The target is a DUF3277 family protein from a marine sediment metagenome.

Target sequence: MGVATHRPSSVTLVFNGIPISGFMDGTYVALTKNTDAFALKMGATGTGARAQTQDESGTCVFTLLQTSEVNAALTAMHKLDKNAGDGVGPLACKDLSGADTASAETAWIRKVADVEYSNEIMGREWTIETDNLDLSPGGNPI

Starting minibinder: DDYDDEKKAERIKKLLLIVIKRLLKKLGFKLLKPRFEKDDDEVNVTLFFRNKNTGKEILLFRDVDINDENAVEDFAKDFRKILKRLQ

Predicted structure:
Amino acid sequence: MGVATHRPSSVTLVFNGIPISGFMDGTYVALTKNTDAFALKMGATGTGARAQTQDESGTCVFTLLQTSEVNAALTAMHKLDKNAGDGVGPLACKDLSGADTASAETAWIRKVADVEYSNEIMGREWTIETDNLDLSPGGNPI
Amino acid sequence: DDYDDEKKAERIKKLLLIVIKRLLKKLGFKLLKPRFEKDDDEVNVTLFFRNKNTGKEILLFRDVDINDENAVEDFAKDFRKILKRLQ
Repeated sequence: MGVATHRPSSVTLVFNGIPISGFMDGTYVALTKNTDAFALKMGATGTGARAQTQDESGTCVFTLLQTSEVNAALTAMHKLDKNAGDGVGPLACKDLSGADTASAETAWIRKVADVEYSNEIMGREWTIETDNLDLSPGGNPI
Repeated sequence: DDYDDEKKAERIKKLLLIVIKRLLKKLGFKLLKPRFEKDDDEVNVTLFFRNKNTGKEILLFRDVDINDENAVEDFAKDFRKILKRLQ
């Protein structure tokens, strides 16, 4: 007779007002930020076009249990985005202390290009993209 | 009874860090900041690292159950898989 251990996530992830919950056990929440490798090759000061080649874009990938109610919310948001561009909004990730570890003012759901990977596991993998991801990993090394 | 939860968490943290450093180095990543926090019967792992070839920065989160005897082995398998996707 065990208690069903329904653990809350150590990570608080919110996309466009939707709190993300129902993460599949044994999976990661991964935020990847591009760093503009071409900025070093174009390091000479010059036109504003060179400054605009800096790539600050990023992705946030997570896997939800098929039973998570968030799957329906994200699907609806994706449809709003495809139909009217109304599925774009902020992304925020906070650690246990409540401090922001990642944020983006403008983020959106990627198309289902990754469906084949999701179909091989017992969950649904979501990818949120952004044009400007700010990573602020807190805490000291242990 | 068995070991104290604090001692279990400390052992798992040490083993995880060894695996994390080894896999990151092997697969072409540089560890920037590891972070381990105990919360009840879990260790919350936060990893900040960089792909040395592309310069991309990655922030990863995963919870590890201190009572799972396969916790470190499963972490290593899953971490290797996601690192290959991030290459």

All structures and binding effects described here are computed predictions rather than measurements.

The first variant changes the binder by F48->W and R62->L and is about level by the score with the starting design, which remains the template, the best design so far. W48 rests against target P137, as F48 did. L62 still touches target Y28 but cannot make the arginine's hydrogen bonds to that tyrosine and the target G26 backbone. Those bonds may be dispensable, or their loss may be offset elsewhere.

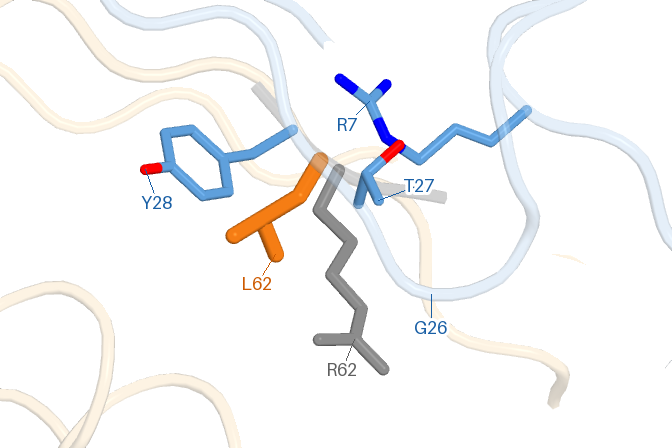
R62->L beside target G26 and Y28, with the old side chain gray, the new one orange and target residues blue. Throughout, dashed lines are the polar contacts of just the one model drawn; the discussion ignores those that don't recur across predictions.

With E37->I and R85->N, the prediction is essentially unchanged. I37, on the binder's first strand, only grazes target L96, and N85, on its second helix, gives up a salt bridge to target E125. A new bridge from binder R35 to target D100 may compensate.

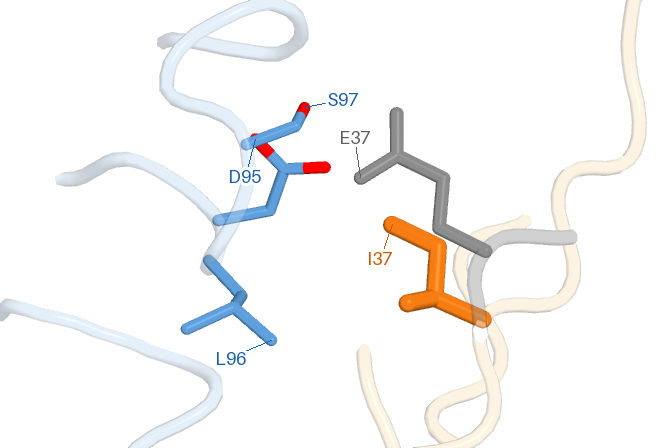
E37->I near target D95, L96 and S97.

The pair K33->L and K56->E comes out behind in the prediction. Leucine cannot replace the hydrogen bond from binder K33 to the target G139 backbone, while E56, on the third strand, touches target T32 but no longer N34. Either loss could be responsible.

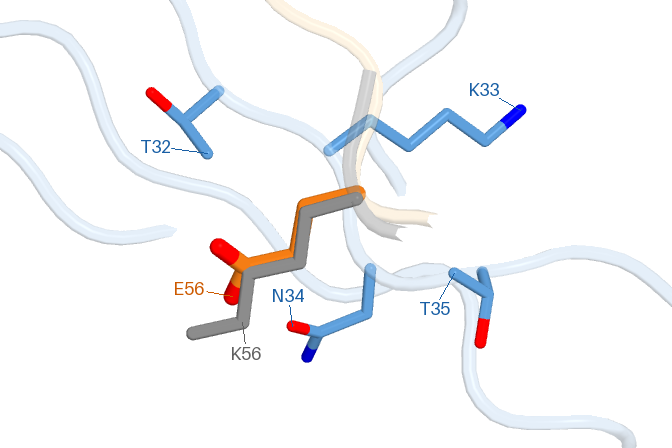
K56->E alongside target T32 through T35.

Combining F48->L with R85->A is computed to be strongly unfavorable. In the template, F48 lies against target P137 and R85 pairs with target E125. Smaller side chains could weaken both attachments, but the variant has no reliable placement on the target, so the cause is uncertain.

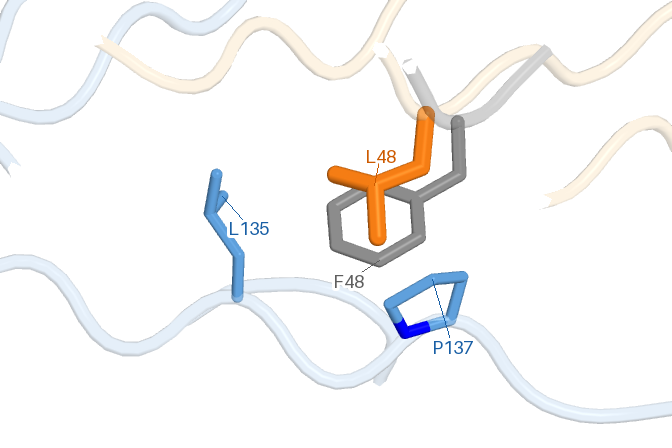
F48->L near target L135 and P137.

K13->T with D63->P leaves the modelled interface about as good as before. Binder position 13 makes no lasting target contact either way. Proline removes the hydrogen bond from D63 to target S10, suggesting that this bond contributes little.

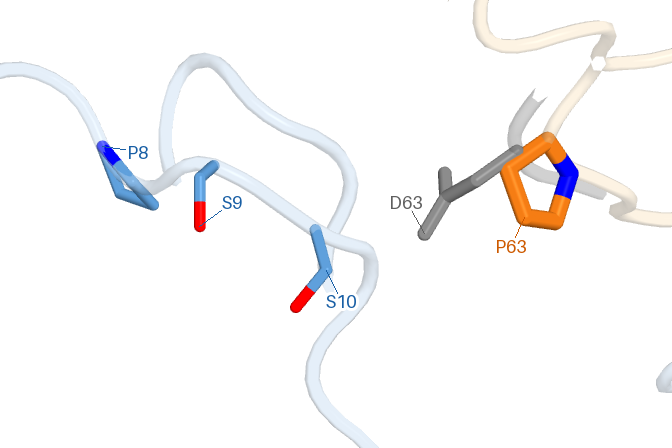
D63->P beside target P8, S9 and S10.

The variant carrying F36->M and F48->V is inferior by the score. M36 loses the phenylalanine's contact with target I142, while V48 still reaches target P137. Replacing both aromatic rings plausibly buries less nonpolar surface, though their effects cannot be separated.

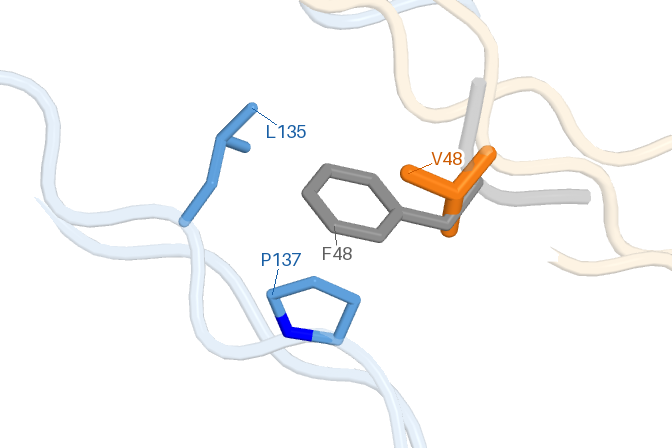
F48->V near target L135 and P137.

When D39->H and E42->F are made together, the modelled interface improves. Where D39 only brushed target L96, H39 settles against target S10. F42 gives up the glutamate's salt bridge with target R7 and skims target P8 and S9. These contacts do not clearly explain the gain, and neither change can take sole credit. Both are carried into the new template.

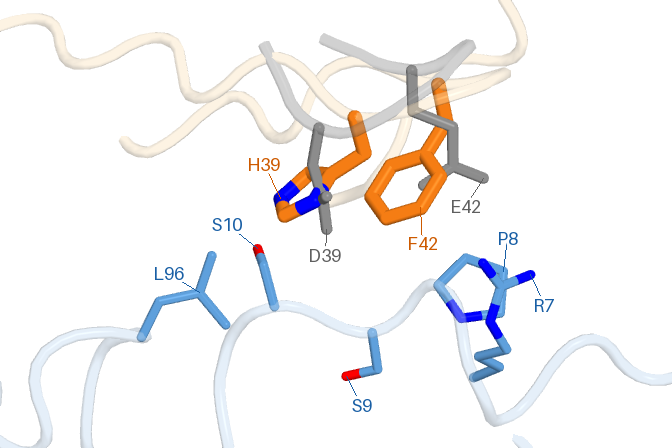
E42->F and D39->H around target R7 through S10 and L96.

R35->L plus F61->E comes out far behind in the prediction. R35 has only glancing contacts in this template, but F61, on the third strand, nestles among target V11, V29 and C93. Burying a carboxylate in that nonpolar patch should be costly, which may be why no dependable bound arrangement emerges.

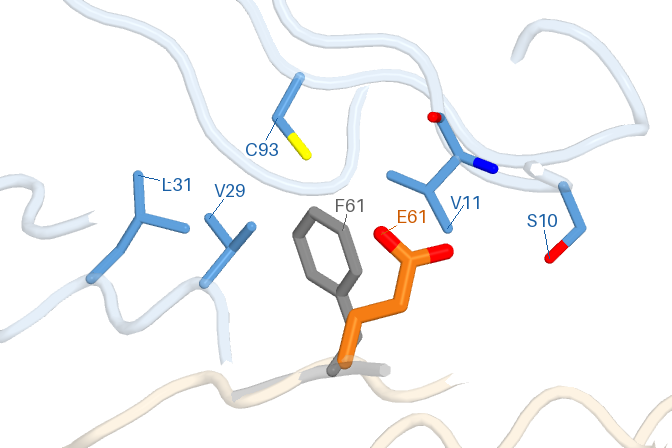
F61->E, overlaid on the template's pose, among target V11, V29, L31 and C93.

The combination of E37->K and K56->E is computed to be unfavorable. K37 lies closer against target L96 than the glutamate did, while E56 again loses target N34. Both variants containing E56 fall behind, which suggests that lysine suits this position better, although the change is not tested alone.

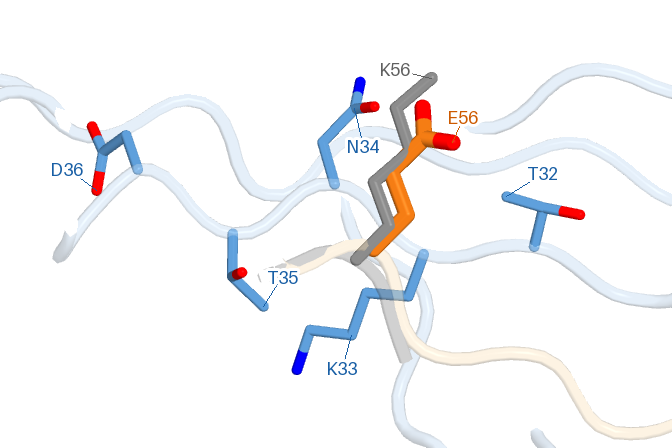
K56->E alongside target T32 through D36.

With I58->V and L59->K, the modelled interface deteriorates sharply. In the template, I58 touches target T32, while L59 pairs its backbone with target L31 and tucks its side chain among target L31, T101, L135 and P137. The variant cannot be placed with confidence. A charge in these largely nonpolar surroundings is a likelier cause than the modest trimming of I58.

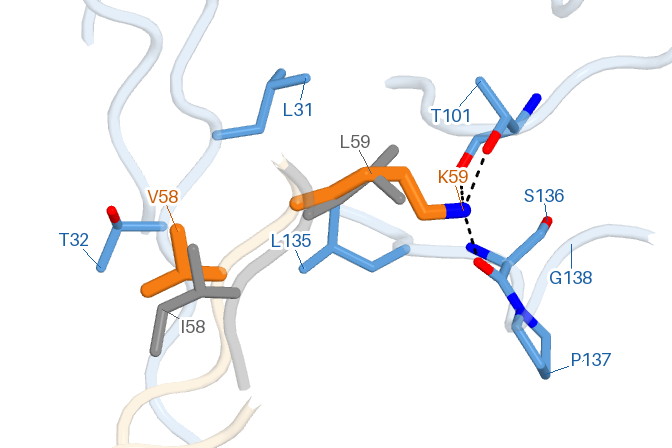
L59->K and I58->V with target L31, T32, T101, L135 and P137.

I58->Y together with F61->K is far inferior by the score. Y58 keeps the contact with target T32. K61 retains the backbone hydrogen bond to target V29 and still reaches target V11 and C93, but its side chain no longer rests on V29. Variants with either charge at position 61 fare badly, suggesting that strand pairing needs the support of a hydrophobic side chain.

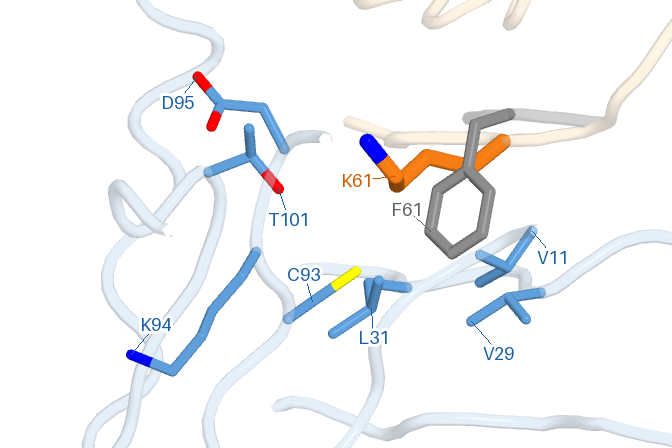
F61->K among target V11, V29, L31 and C93.

Changing F42->M and D63->L is computed to be roughly neutral. M42 leans on target R7, and L63 on target S9 and S10, where their predecessors made only faint contact. Closer contact with this loop does not necessarily bring a predicted benefit, and the template stays as it is.

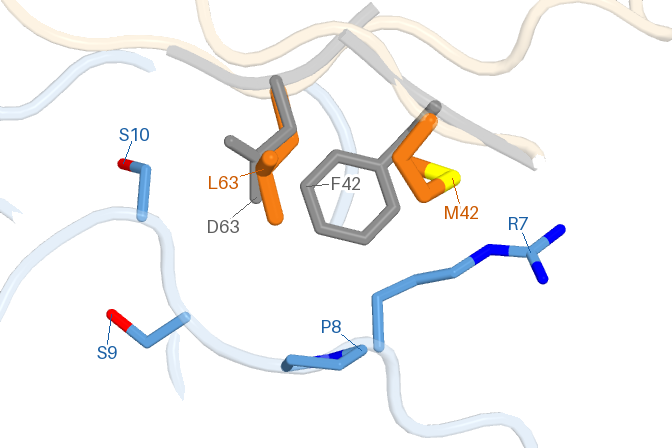
D63->L and F42->M along target R7 through S10.

The variant with E37->N and T46->S comes out ahead in the prediction. Both old side chains made only marginal contact. Now N37 hydrogen-bonds to target D95, while S46, on the second strand, sits against that aspartate and hydrogen-bonds to target D100. Binder R35 also gains a salt bridge to target D100. Removing a negative charge and presenting neutral hydrogen-bond donors plausibly suits this acidic patch. Both changes join the template.

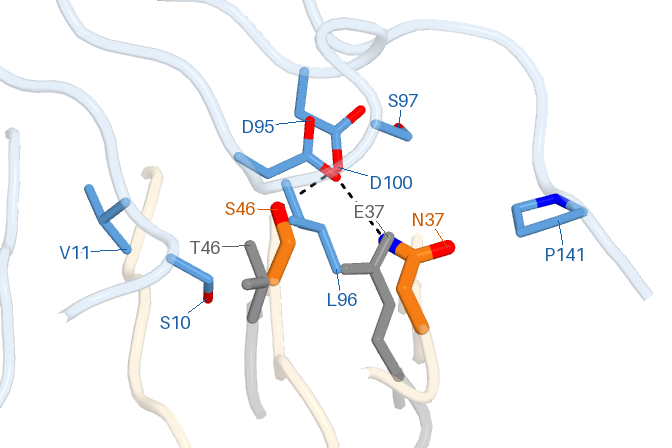
E37->N and T46->S near target D95, L96 and D100.

N37->E paired with I82->M is inferior by the score. The restored glutamate hydrogen-bonds to target S97, but replaces the asparagine's bond to target D95 with a close approach of like charges. M82 lies on target Y28 as I82 did, so repulsion at position 37 is the more apparent explanation.

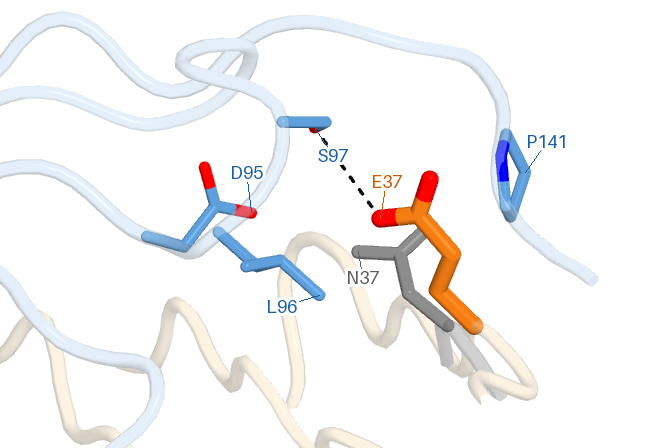
N37->E beside target D95, L96 and S97.

When N37->E is instead combined with F79->L, the modelled interface deteriorates. L79 preserves both the backbone hydrogen bond and the side-chain contact with target Y28, while E37 again sits near target D95. The recurrence strengthens the case against an acid here.

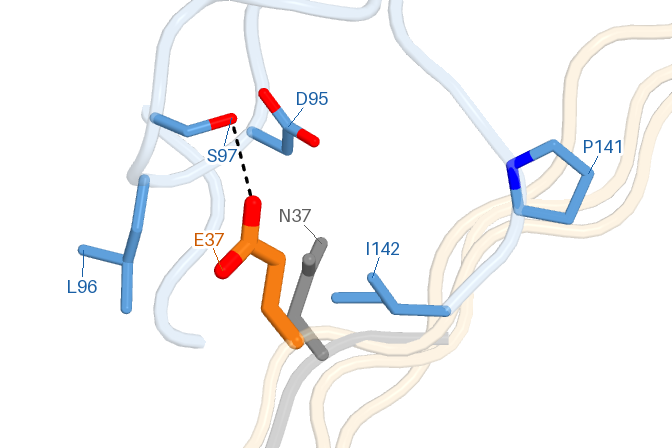
N37->E with target D95, S97, P141 and I142.

A71->P with I82->M comes out about even with the template in the prediction. Binder position 71 has no persistent target contact before or after, and M82 stays against target Y28. Since methionine seems tolerated, the earlier setback involving I82->M probably came from N37->E.

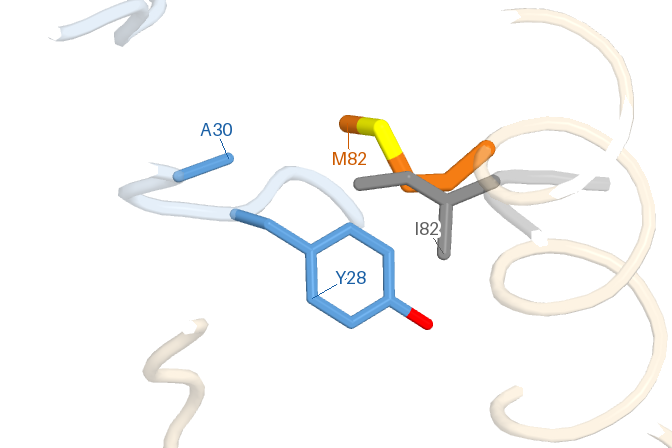
I82->M near target Y28 and A30.

The changes F61->Y and F75->M are computed to be highly unfavorable. Y61 stays in the nonpolar patch and adds a hydrogen bond to target T101, but loses contact with target K94 and D95. Binder N37 and R35 also lose their links to target D95 and D100, respectively. M75 scarcely reaches target Y28, which F75 held through close contact and a backbone hydrogen bond. Either change could be at fault, and the added hydrogen bond does not rescue the pair.

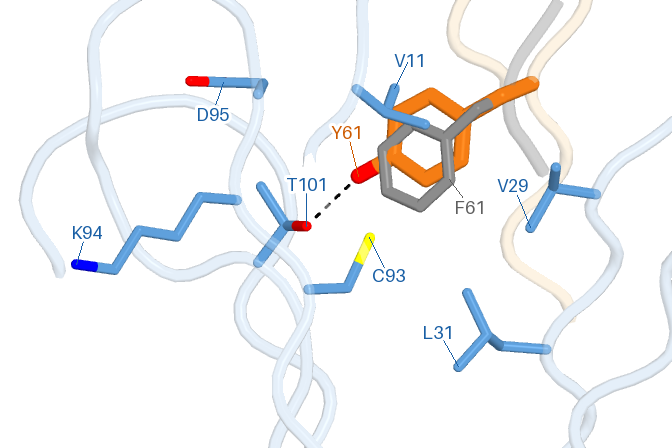
F61->Y among target V11, V29, C93, D95 and T101.

The best design overall carries E37->N, D39->H, E42->F and T46->S. It is far superior to the starting design by the score, and its interface is predicted with confidence.

Final minibinder: DDYDDEKKAERIKKLLLIVIKRLLKKLGFKLLKPRFNKHDDFVNVSLFFRNKNTGKEILLFRDVDINDENAVEDFAKDFRKILKRLQ

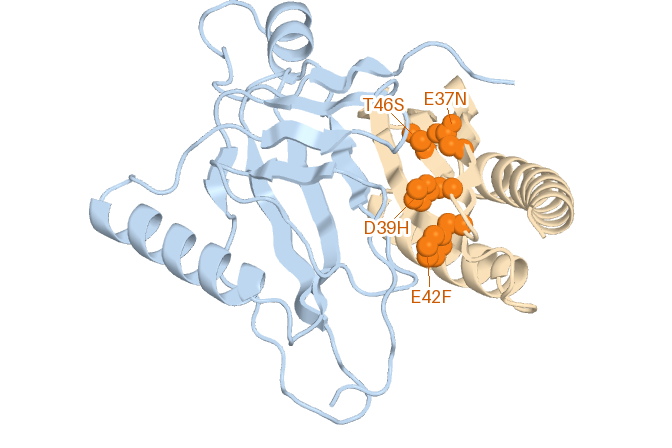
The final complex, with the target pale blue, the binder pale orange and side chains that differ from the start as orange spheres.

Against this target, the predictions favor a binder strand whose positions 57, 59 and 61 pair backbone to backbone with target K33, L31 and V29. Hydrophobic L59 and F61 appear central, supported by a large aromatic at position 48 against target P137 and lysine at 56 beside target T32 and N34. Binder F75, F79 and I82 provide nonpolar contact around target Y28, with methionine apparently acceptable at 82.

Facing target D95 and D100, the predictions favor the neutral donors N37 and S46 alongside positively charged R35. Near the target loop from R7 to S10, they favor H39 and F42 together over the original acids, although positions 42 and 63 accept other side chains. Since changes came in pairs, the cautions are inferences: the predictions disfavor charge at binder positions 59 and 61, glutamate at 37 or 56, smaller side chains at 48, and tyrosine at 61 combined with methionine at 75.